Mutations of an antibody Fv against a Fusobacterium MazG domain protein

An asparagine on a helix of the target stood out in the starting complex, where side chains from each heavy-chain CDR converged on it with hydrogen bonds. The target was a MazG nucleotide pyrophosphohydrolase domain-containing protein from Fusobacterium, and the binder was an antibody Fv. All structures and binding effects described here came from computation, and none was measured.

Target sequence: MIKYNSDIEILLNNQSSEVNKTIVIEELSELQKEICKDLRGYYRREEIKEEMADVYICLQLLKEIYNFSDEELEKMYRRKMIRNIQRIKEG

Starting Fv: VH: EVQLQQSGAELVKPGASVKLSCKASGYTFTNYDMHWVKQRPGRGLEWIGRIHPGIDLTKYNLKFKSKATLTVDKPSSTAYMQLSSLTSEDSAVYYCARQGGPGLRGILYWGQGTTLTVSS VL: QAVVTQESALTTSPGETVTLTCRSSTGAVRYDNYANWVQEKPRHLFTGLIGGVNNRVPGVPARFSGSLIGNKAALTITGAQTEDEAIYFCALRHDTDWVFGGGTKLTVL

Computed backbone of the complex, before any changes:
């Protein structure tokens, strides 16, 4: 998990939750777009890195908007990882 | 421990300006918004505005935009509010209050208040 | 501008459960209005109790809890004590601005 950075408060306090959620949707779409280009043979390493960084920021925004603790998310992450591995072993 | 120490009571004349101070300790001053709040008897609490001390970014309640100016001095961990063109309507107790951290969004750590009396 | 409304006064007894509410003129209170609650005791002593709707400020007694109930934010005191006699304000964020409620005077008899 990315450690809390108080700079996220600037985004949270100066933009409404609706604006921040809209930005999240846009950034997720931009990462999706770059992965789609790669799958079509147009790999752009720097752009993927940029969009991954934007998505990291977005996940921290959502964590604060929805009021999740790091402990809660870590616990859910571990549970989901176990389930994903189980599906591979069964599959 | 978050502590906010406000300046002492002020008695001023109409038309003057005053600058109230709020010295912060017990946390990293530049990391959290500082809010200012006005309290008059029978009028409840009014949010004046906030400042992010790290980058001096302010937001004001429109009602107070031409009345209040928020600033900070980073080296002394002190927030300031200047009130201009004072009238009797500005007589109140004024608070600084720090915003809560992760999961605790809100106006939660309060100073002791500064009483301002505007009298002719 | 949004108006935030609280009960003007409530009376309870030691050991009782009491719930204070906080309503917005703009509609249902949501998690992203970041309801927060502060207690005012005599001589302008303000103590933050709850932020982010339902999270207690460190050091605040467990009898204080926050929630969303119906269209309102709520502060519940489970097992009220005589020292809980105070004025309680909620605040809500609308867009990027904060609005305080009028405050509830809680009397503990």
């Amino acid at each position: 998990m990315i450690k809390y950075n108080s700079d996220i408060e600037i985004l949270l306090n100066n933009q409404s939750s609706e604006v921040n959620k809209t930005i999240v949707i846009e950034e997720l779409s931009e990462l999706q777009k770059e992965i789609c280009k790669d799958l079509r043979g147009y790999y752009r390493r720097e752009e993927i890195k940029e969009e991954m960084a934007d998505v990291y920021i977005c996940l921290q925004l959502l964590k604060e908007i929805y009021n999740f603790s790091d402990e809660e998310l870590e616990k859910m992450y571990r549970r989901k990882m176990i389930r994903n591995i189980q599906r591979i072993k069964e599959g | 421990e978050v502590q906010l120490q406000q300046s002492g009571a002020e008695l001023v004349k109409p038309g003057a300006s005053v600058k109230l101070s709020c010295k912060a300790s017990g946390y990293t001053f530049t990391n959290y918004d500082m809010h200012w709040v006005k309290q008059r008897p029978g009028r409840g609490l009014e949010w004046i505005g906030r400042i992010h001390p790290g980058i001096d970014l302010t937001k004001y309640n429109l009602k107070f935009k031409s009345k209040a100016t928020l600033t900070v001095d980073k080296p002394s961990s002190t927030a300031y509010m200047q009130l201009s063109s004072l009238t009797s309507e500005d007589s109140a107790v004024y608070y600084c209050a720090r915003q809560g951290g992760p999961g605790l969004r809100g106006i939660l750590y309060w100073g002791q208040g500064t009483t301002l009396t505007v009298s002719s | 501008q949004a108006v935030v409304t609280q009960e003007s006064a409530l009376t309870t007894s030691p050991g009782e459960t009491v719930t204070l509410t906080c309503r917005s003129s703009t509609g249902a209170v949501r998690y992203d209005n970041y309801a927060n609650w502060v207690q005012e005791k005599p001589r302008h002593l303000f103590t933050g109790l709850i932020g982010g709707v339902n999270n207690r400020v460190p050091g605040v007694p467990a009898r204080f809890s926050g929630s969303l109930i119906g269209n309102k934010a709520a502060l519940t005191i489970t097992g009220a004590q005589t020292e809980d006699e105070a004025i309680y304000f909620c605040a809500l964020r609308h867009d990027t601005d904060w609005v305080f409620g009028g405050g509830t005077k809680l009397t503990v008899l």

Binder residues are marked HC (heavy chain) or LC (light chain), and unmarked residues belong to the target. Numbering is sequential along each chain and follows no antibody scheme. At the start, the HC lay along the target from Y4 to N14, including that asparagine, N13, and also reached E64. The LC covered L12 to K21 and I65 to N67. Each mutant was built on and compared with the best design so far, termed the baseline, and its mutations were carried forward only where stated.

Following LC N54H, the Fv was predicted to bind about as tightly as the baseline. The CDR-L2 asparagine had hydrogen bonded to target N67, whereas the histidine made no lasting contact. New contacts with N67 from LC Y31 and LC Y34 may have compensated.

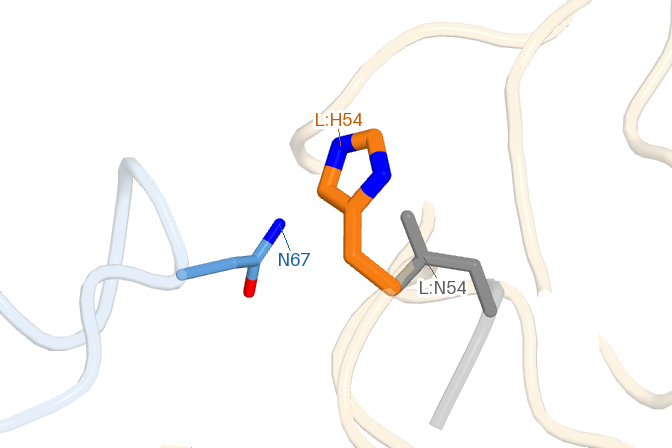
LC N54H beside target N67, with the old side chain in gray, the new one in orange and the target in blue. In every panel, a dashed line is a polar contact in that particular model; some don't hold up in repeat predictions, and the text doesn't count them.

Given HC N31D, LC D32E and LC Y34H, binding was expected to be greatly diminished. In the baseline, HC N31 hydrogen bonded to target S6, LC D32 hydrogen bonded to S17 and formed a salt bridge with K21, and LC Y34 grazed S17, E64 and I65. The mutant could not be placed reliably on the target. A longer acid might fit poorly between S17 and K21, but that mutation was not isolated.

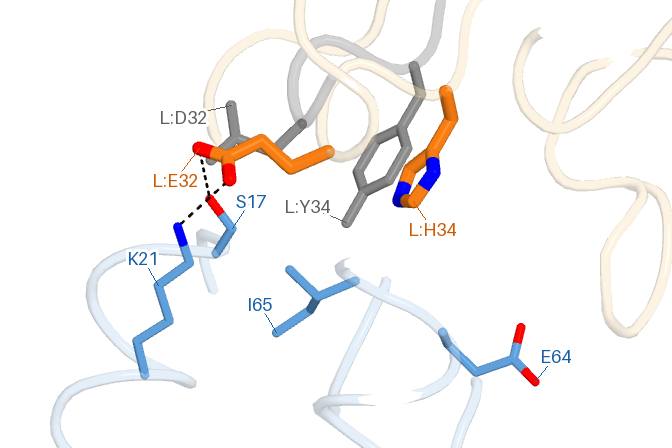
LC D32E and LC Y34H with target S17, K21, E64 and I65.

Carrying LC G52K and LC D95G, the Fv was predicted to attach less firmly. The backbone of LC G52 had hydrogen bonded to target N67, and LC D95 in CDR-L3 had only brushed S16. A lysine may crowd a spot where glycine allowed close approach, although the modelled complex was too uncertain to show which mutation mattered.

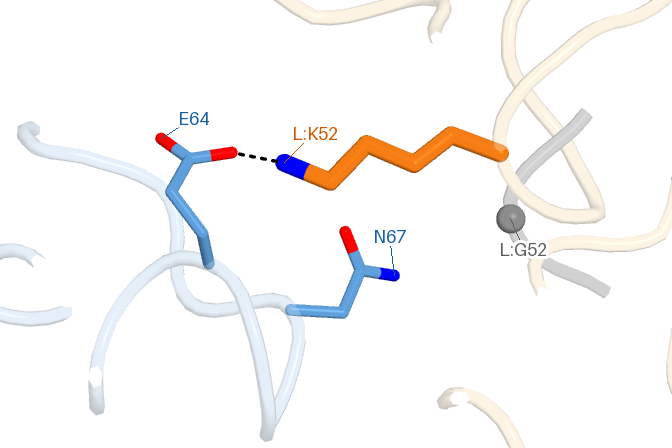
LC G52K with target E64 and N67.

Under LC D95Y, computed binding was essentially preserved. The tyrosine rested against target S16, which the aspartate had scarcely reached. Covering this small polar loop residue with a ring apparently added little, and the mutation was not kept.

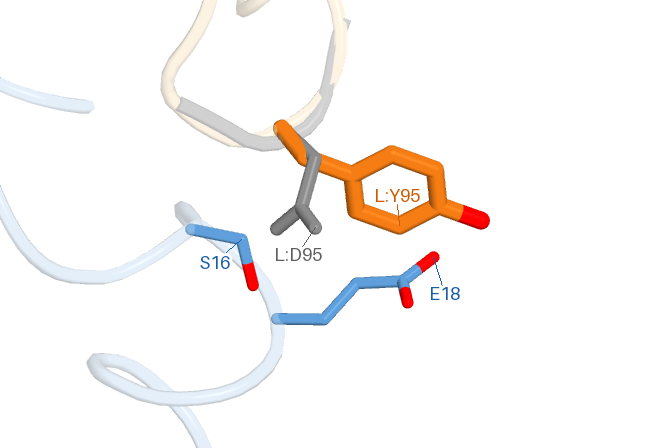
LC D95Y with target S16 and E18.

The mutant bearing HC G103S, HC R105L and LC Y34M was predicted to engage the target less tightly than the baseline. HC R105 in CDR-H3 had formed salt bridges with target E9 and E64 and leaned on L12, while the other replaced residues made only glancing contacts. No dependable arrangement emerged for the mutant. Leucine cannot pair with acids, which offered a plausible but unisolated cause.

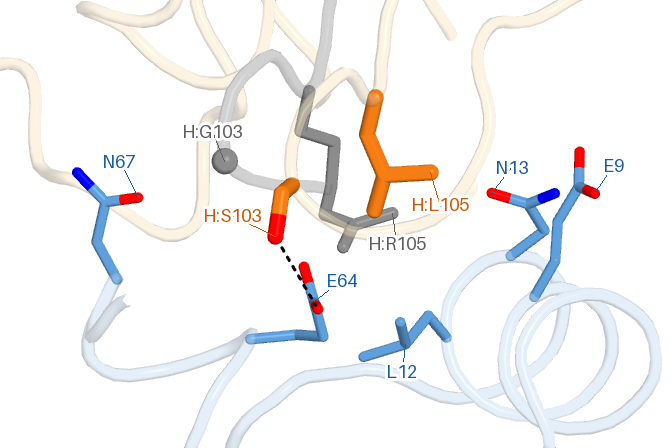
HC R105L and HC G103S with target E9, L12, N13, E64 and N67.

HC R50A, when placed in the baseline, left predicted binding about where it was. The CDR-H2 arginine had lain against target N13 and hydrogen bonded to its backbone and to N14. Alanine kept none of this, but HC K59 took up a bond to the N13 backbone and HC D33 settled against N13, perhaps explaining why the arginine was dispensable.

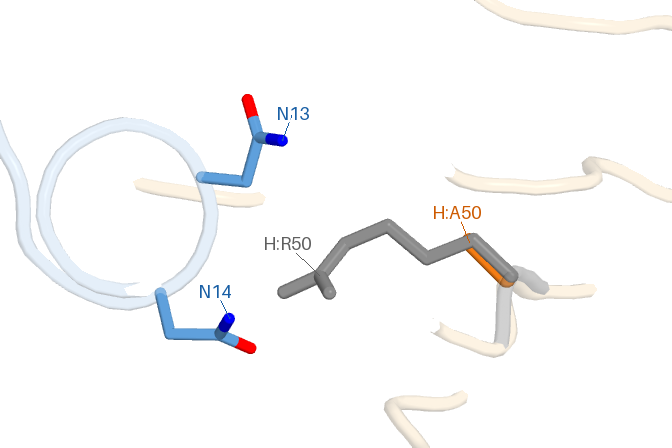
HC R50A with target N13 and N14.

Following HC N31S, LC D32E and LC Y34H, the Fv was predicted to bind less tightly. The original bonds to target S6, S17 and K21 could not be followed, because the mutant's placement was uncertain. This LC pair had now fared poorly alongside either aspartate or serine at HC 31, casting suspicion on the pair without separating its members.

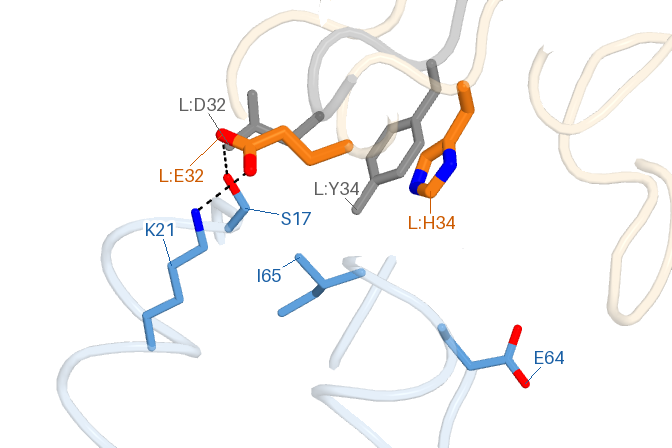
LC D32E and LC Y34H near target S17, K21, E64 and I65.

Given LC T96S, the expected binding was sharply diminished. The CDR-L3 threonine had nestled against target N14 and Q15, and the serine mutant had no well-defined bound position. Serine keeps the hydroxyl but lacks the methyl group, suggesting that this small piece of packing, or the loop shape it supports, was important.

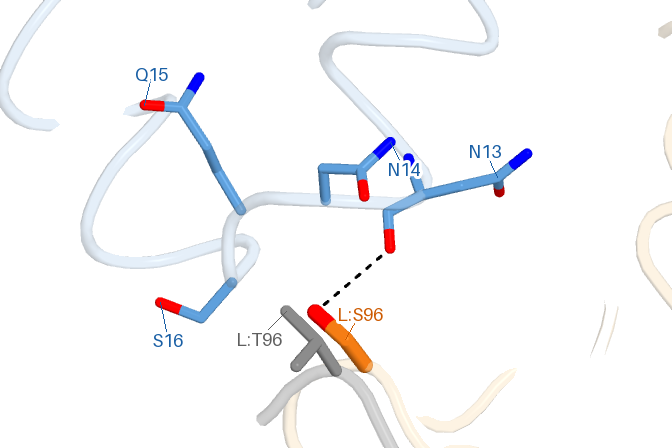
LC T96S with target N13, N14, Q15 and S16.

Carrying HC N31T and HC P102S, the Fv was predicted to attach more firmly, and it became the baseline. The CDR-H3 serine kept the proline's contact with target Y4 and added a hydrogen bond to E64. The CDR-H1 threonine gave up the bond to S6, and HC R105 lost its contact with L12. The new bond to E64 seemed the likelier source of the gain, though neither mutation was tested alone.

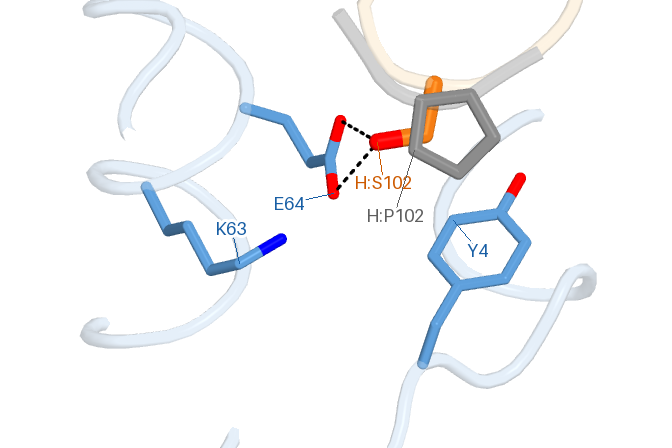
HC P102S with target Y4, K63 and E64.

Under HC D33N, modelled binding was severely impaired. The CDR-H1 aspartate had hydrogen bonded to target N13, and the mutant gave no trustworthy complex. Asparagine can also form such a bond, so that contact did not explain the loss. The charge may have mattered in these surroundings, possibly by balancing HC R50, which also met N13.

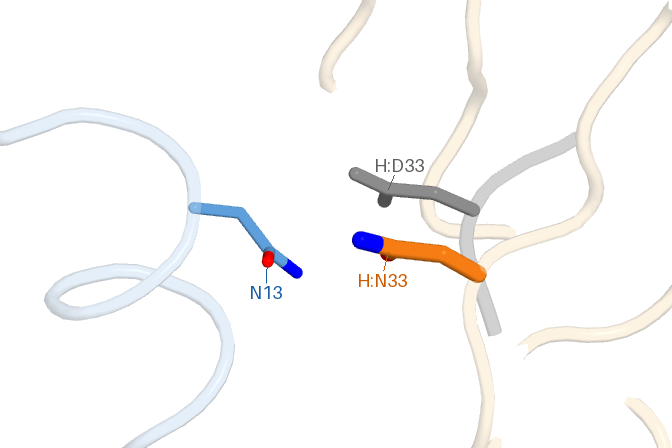
HC D33N with target N13.

The mutant bearing HC D33N, HC S102T and LC N54D was predicted to engage the target far less tightly. The replaced HC residues had hydrogen bonded to target N13 and E64, while LC N54 by now only skimmed N67. The new contacts could not be determined. Because HC D33N alone had caused a large loss on this baseline, little could be concluded about its companions.

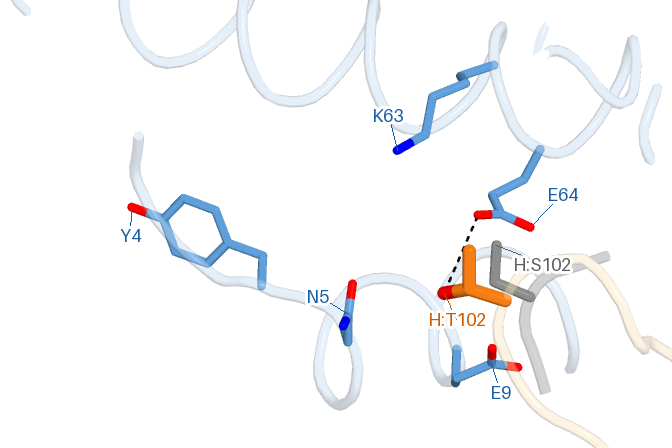
HC S102T with target Y4, N5, E9, K63 and E64.

LC R93H, when placed in the baseline, shifted predicted binding unfavorably. The CDR-L3 arginine had hydrogen bonded to the backbone of target L12 and Q15, near the end of a helix. Histidine made only faint contact with L12 and N13, probably being too short to reach those carbonyls. HC R105 gained contacts with L12 and N13 but lost its salt bridge to E64.

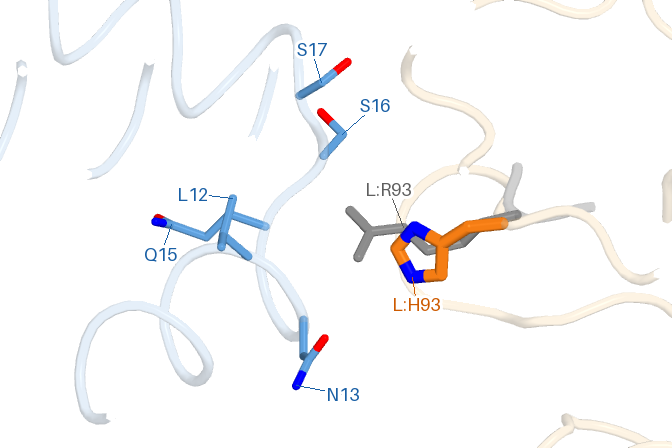
LC R93H with target L12, N13, Q15, S16 and S17.

Following HC R50L, HC H52Y and HC I55K, all in CDR-H2, the Fv was predicted to bind more tightly, and the mutations were carried forward. Where histidine had met target I10, tyrosine spread across S6, D7, E9 and I10 and hydrogen bonded to the side chains and backbone of S6 and D7. The lysine retained contact with I10 and added a salt bridge to D7. The leucine lay against N13 without the arginine's hydrogen bonds. Broader coverage of this helix presumably outweighed the costs, which included a lost bond from HC Q99 to N13 and a close approach of HC D33 to the like-charged E9.

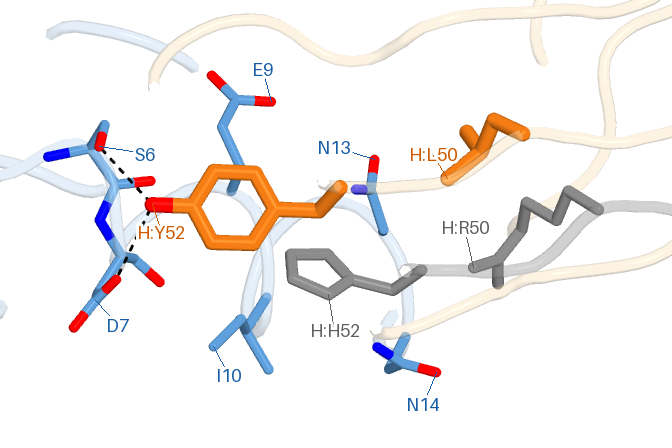
HC H52Y and HC R50L with target S6, D7, E9, I10, N13 and N14.

Given HC D33N on this new baseline, binding was expected to improve, and the mutation was kept. The aspartate had bonded to target N13 while pressing against E9, whereas the neutral amide hydrogen bonded to both. The same mutation had been strongly unfavorable before CDR-H2 changed. With HC R50 gone and E9 close by, the negative charge had probably turned from an asset into a liability.

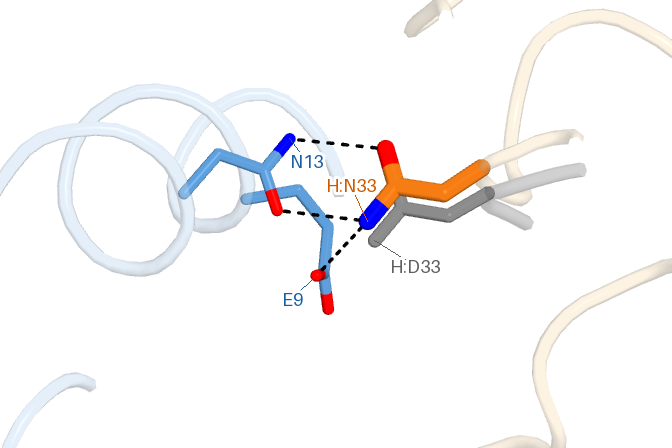
HC D33N with target E9 and N13.

Carrying LC Y34R, the Fv was predicted to attach less firmly. In this baseline the CDR-L1 tyrosine sat against target I65 and N67, but arginine only grazed L12, E64 and I65. Hydrogen bonds from HC Q99 to E9 and from LC D32 to S17 also disappeared. A ring seemed to suit this surface better than a flexible cation, despite the nearby E64.

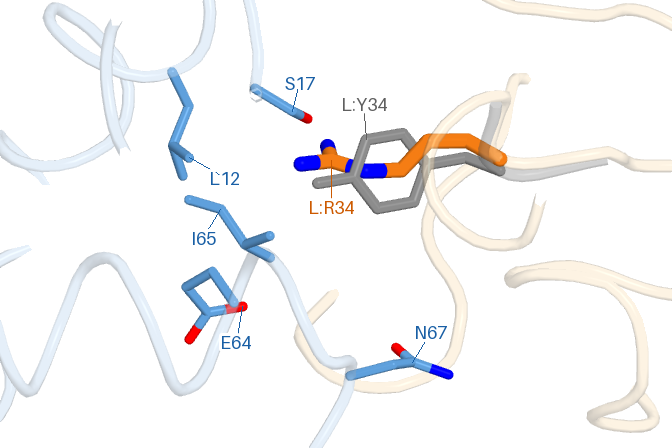
LC Y34R with target L12, S17, E64, I65 and N67.

Under HC T31Q, HC L50Y and LC Y31M, computed binding was greatly impaired. HC T31 had touched target S6, HC L50 had touched N13, and LC Y31 had hydrogen bonded to K21 while resting on Y66. Methionine lacks that tyrosine's hydroxyl and ring, and a rigid ring at HC 50 might crowd N13, but without a reliable complex the cause remained open.

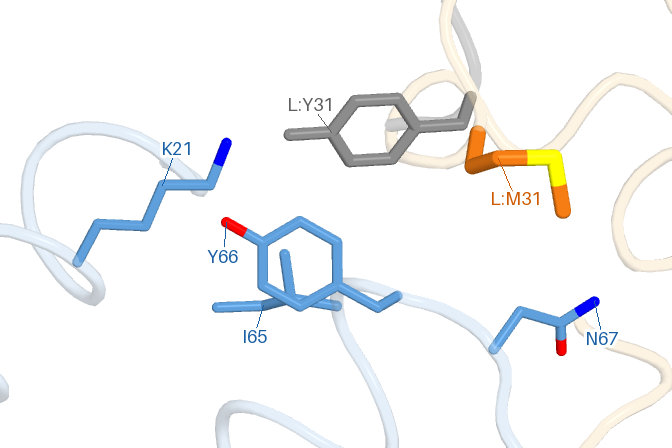
LC Y31M with target K21, I65, Y66 and N67.

The mutant bearing HC L50D was predicted to engage the target far less tightly than the baseline. Aspartate replaced the leucine's packing against target N13 with a hydrogen bond, yet HC N33 lost its bond to E9 and LC Y34 its contact with N67. Returning a negative charge to this acidic neighborhood, and stripping water from it, probably cost more than the new bond repaid.

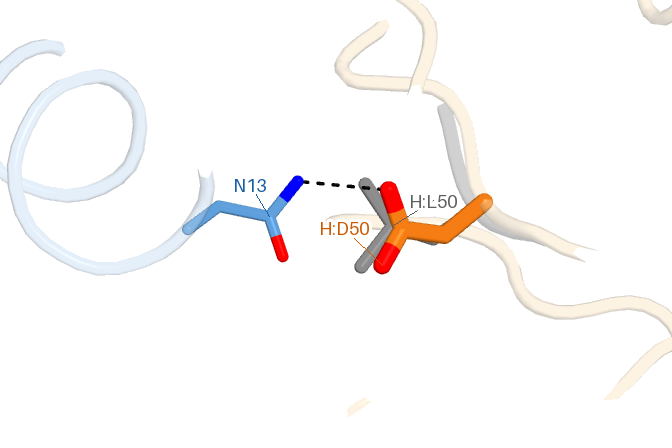
HC L50D with target N13.

LC Y34H, LC N55H and LC R93K, when placed together in the baseline, shifted predicted binding favorably and were retained. LC H34 stayed against target I65 and hydrogen bonded to N67. LC N55 had by then lost regular contact, but its histidine replacement lay against N67 and hydrogen bonded to E72. LC K93 kept the arginine's bond to the L12 backbone, though not to Q15, and both LC D32 and LC D95 came near the like-charged E18. No single mutation could be credited. The presence of LC Y34H here suggested that LC D32E had burdened the earlier mutants containing both, although the baseline had also changed.

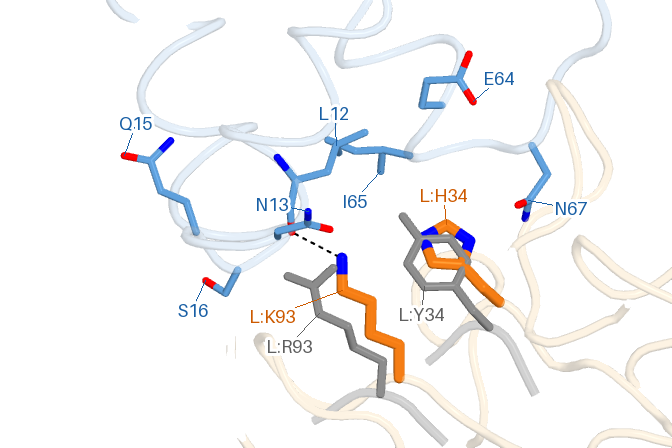
LC Y34H and LC R93K with target L12, N13, Q15, S16, E64, I65 and N67.

This mutant was the best design overall, combining HC N31T, D33N, R50L, H52Y, I55K and P102S with LC Y34H, N55H and R93K. It was predicted to bind far better than the starting Fv, with moderate confidence in the modelled interface.

Final Fv: VH: EVQLQQSGAELVKPGASVKLSCKASGYTFTTYNMHWVKQRPGRGLEWIGLIYPGKDLTKYNLKFKSKATLTVDKPSSTAYMQLSSLTSEDSAVYYCARQGGSGLRGILYWGQGTTLTVSS VL: QAVVTQESALTTSPGETVTLTCRSSTGAVRYDNHANWVQEKPRHLFTGLIGGVNHRVPGVPARFSGSLIGNKAALTITGAQTEDEAIYFCALKHDTDWVFGGGTKLTVL

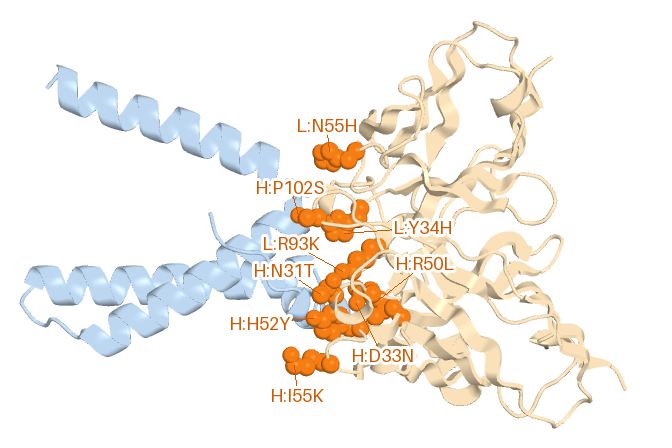
The whole final complex, with the target in pale blue, the binder in pale orange and side chains that differ from the start as orange spheres.

Taken together, the predictions favored an HC that met the acidic target residues D7, E9 and E64 with cations and neutral hydrogen-bond donors. HC K55 paired with D7, HC R105 bridged E9 and E64, and HC S102 bonded to K63 and E64, while a tyrosine at HC 52 covered the helix from S6 to I10. Around N13, the favored combination was leucine at HC 50 and asparagine at HC 33, the latter helping only after CDR-H2 had changed. The other gains came from groups of mutations and were supported only as groups.

On the LC, the predictions favored threonine at LC 96 against N14 and Q15, a long cationic donor at LC 93 for the L12 backbone, and LC Y31 and LC D32 around K21. They also favored a ring at LC 34 against I65, with histidines there and at LC 55 reaching N67 and E72. They argued against acids at HC 50 or HC 33 once E9 lay close, serine at LC 96, histidine at LC 93 and arginine at LC 34. Less certainly, they disfavored lengthening LC D32, enlarging LC G52 or removing the charge of HC R105.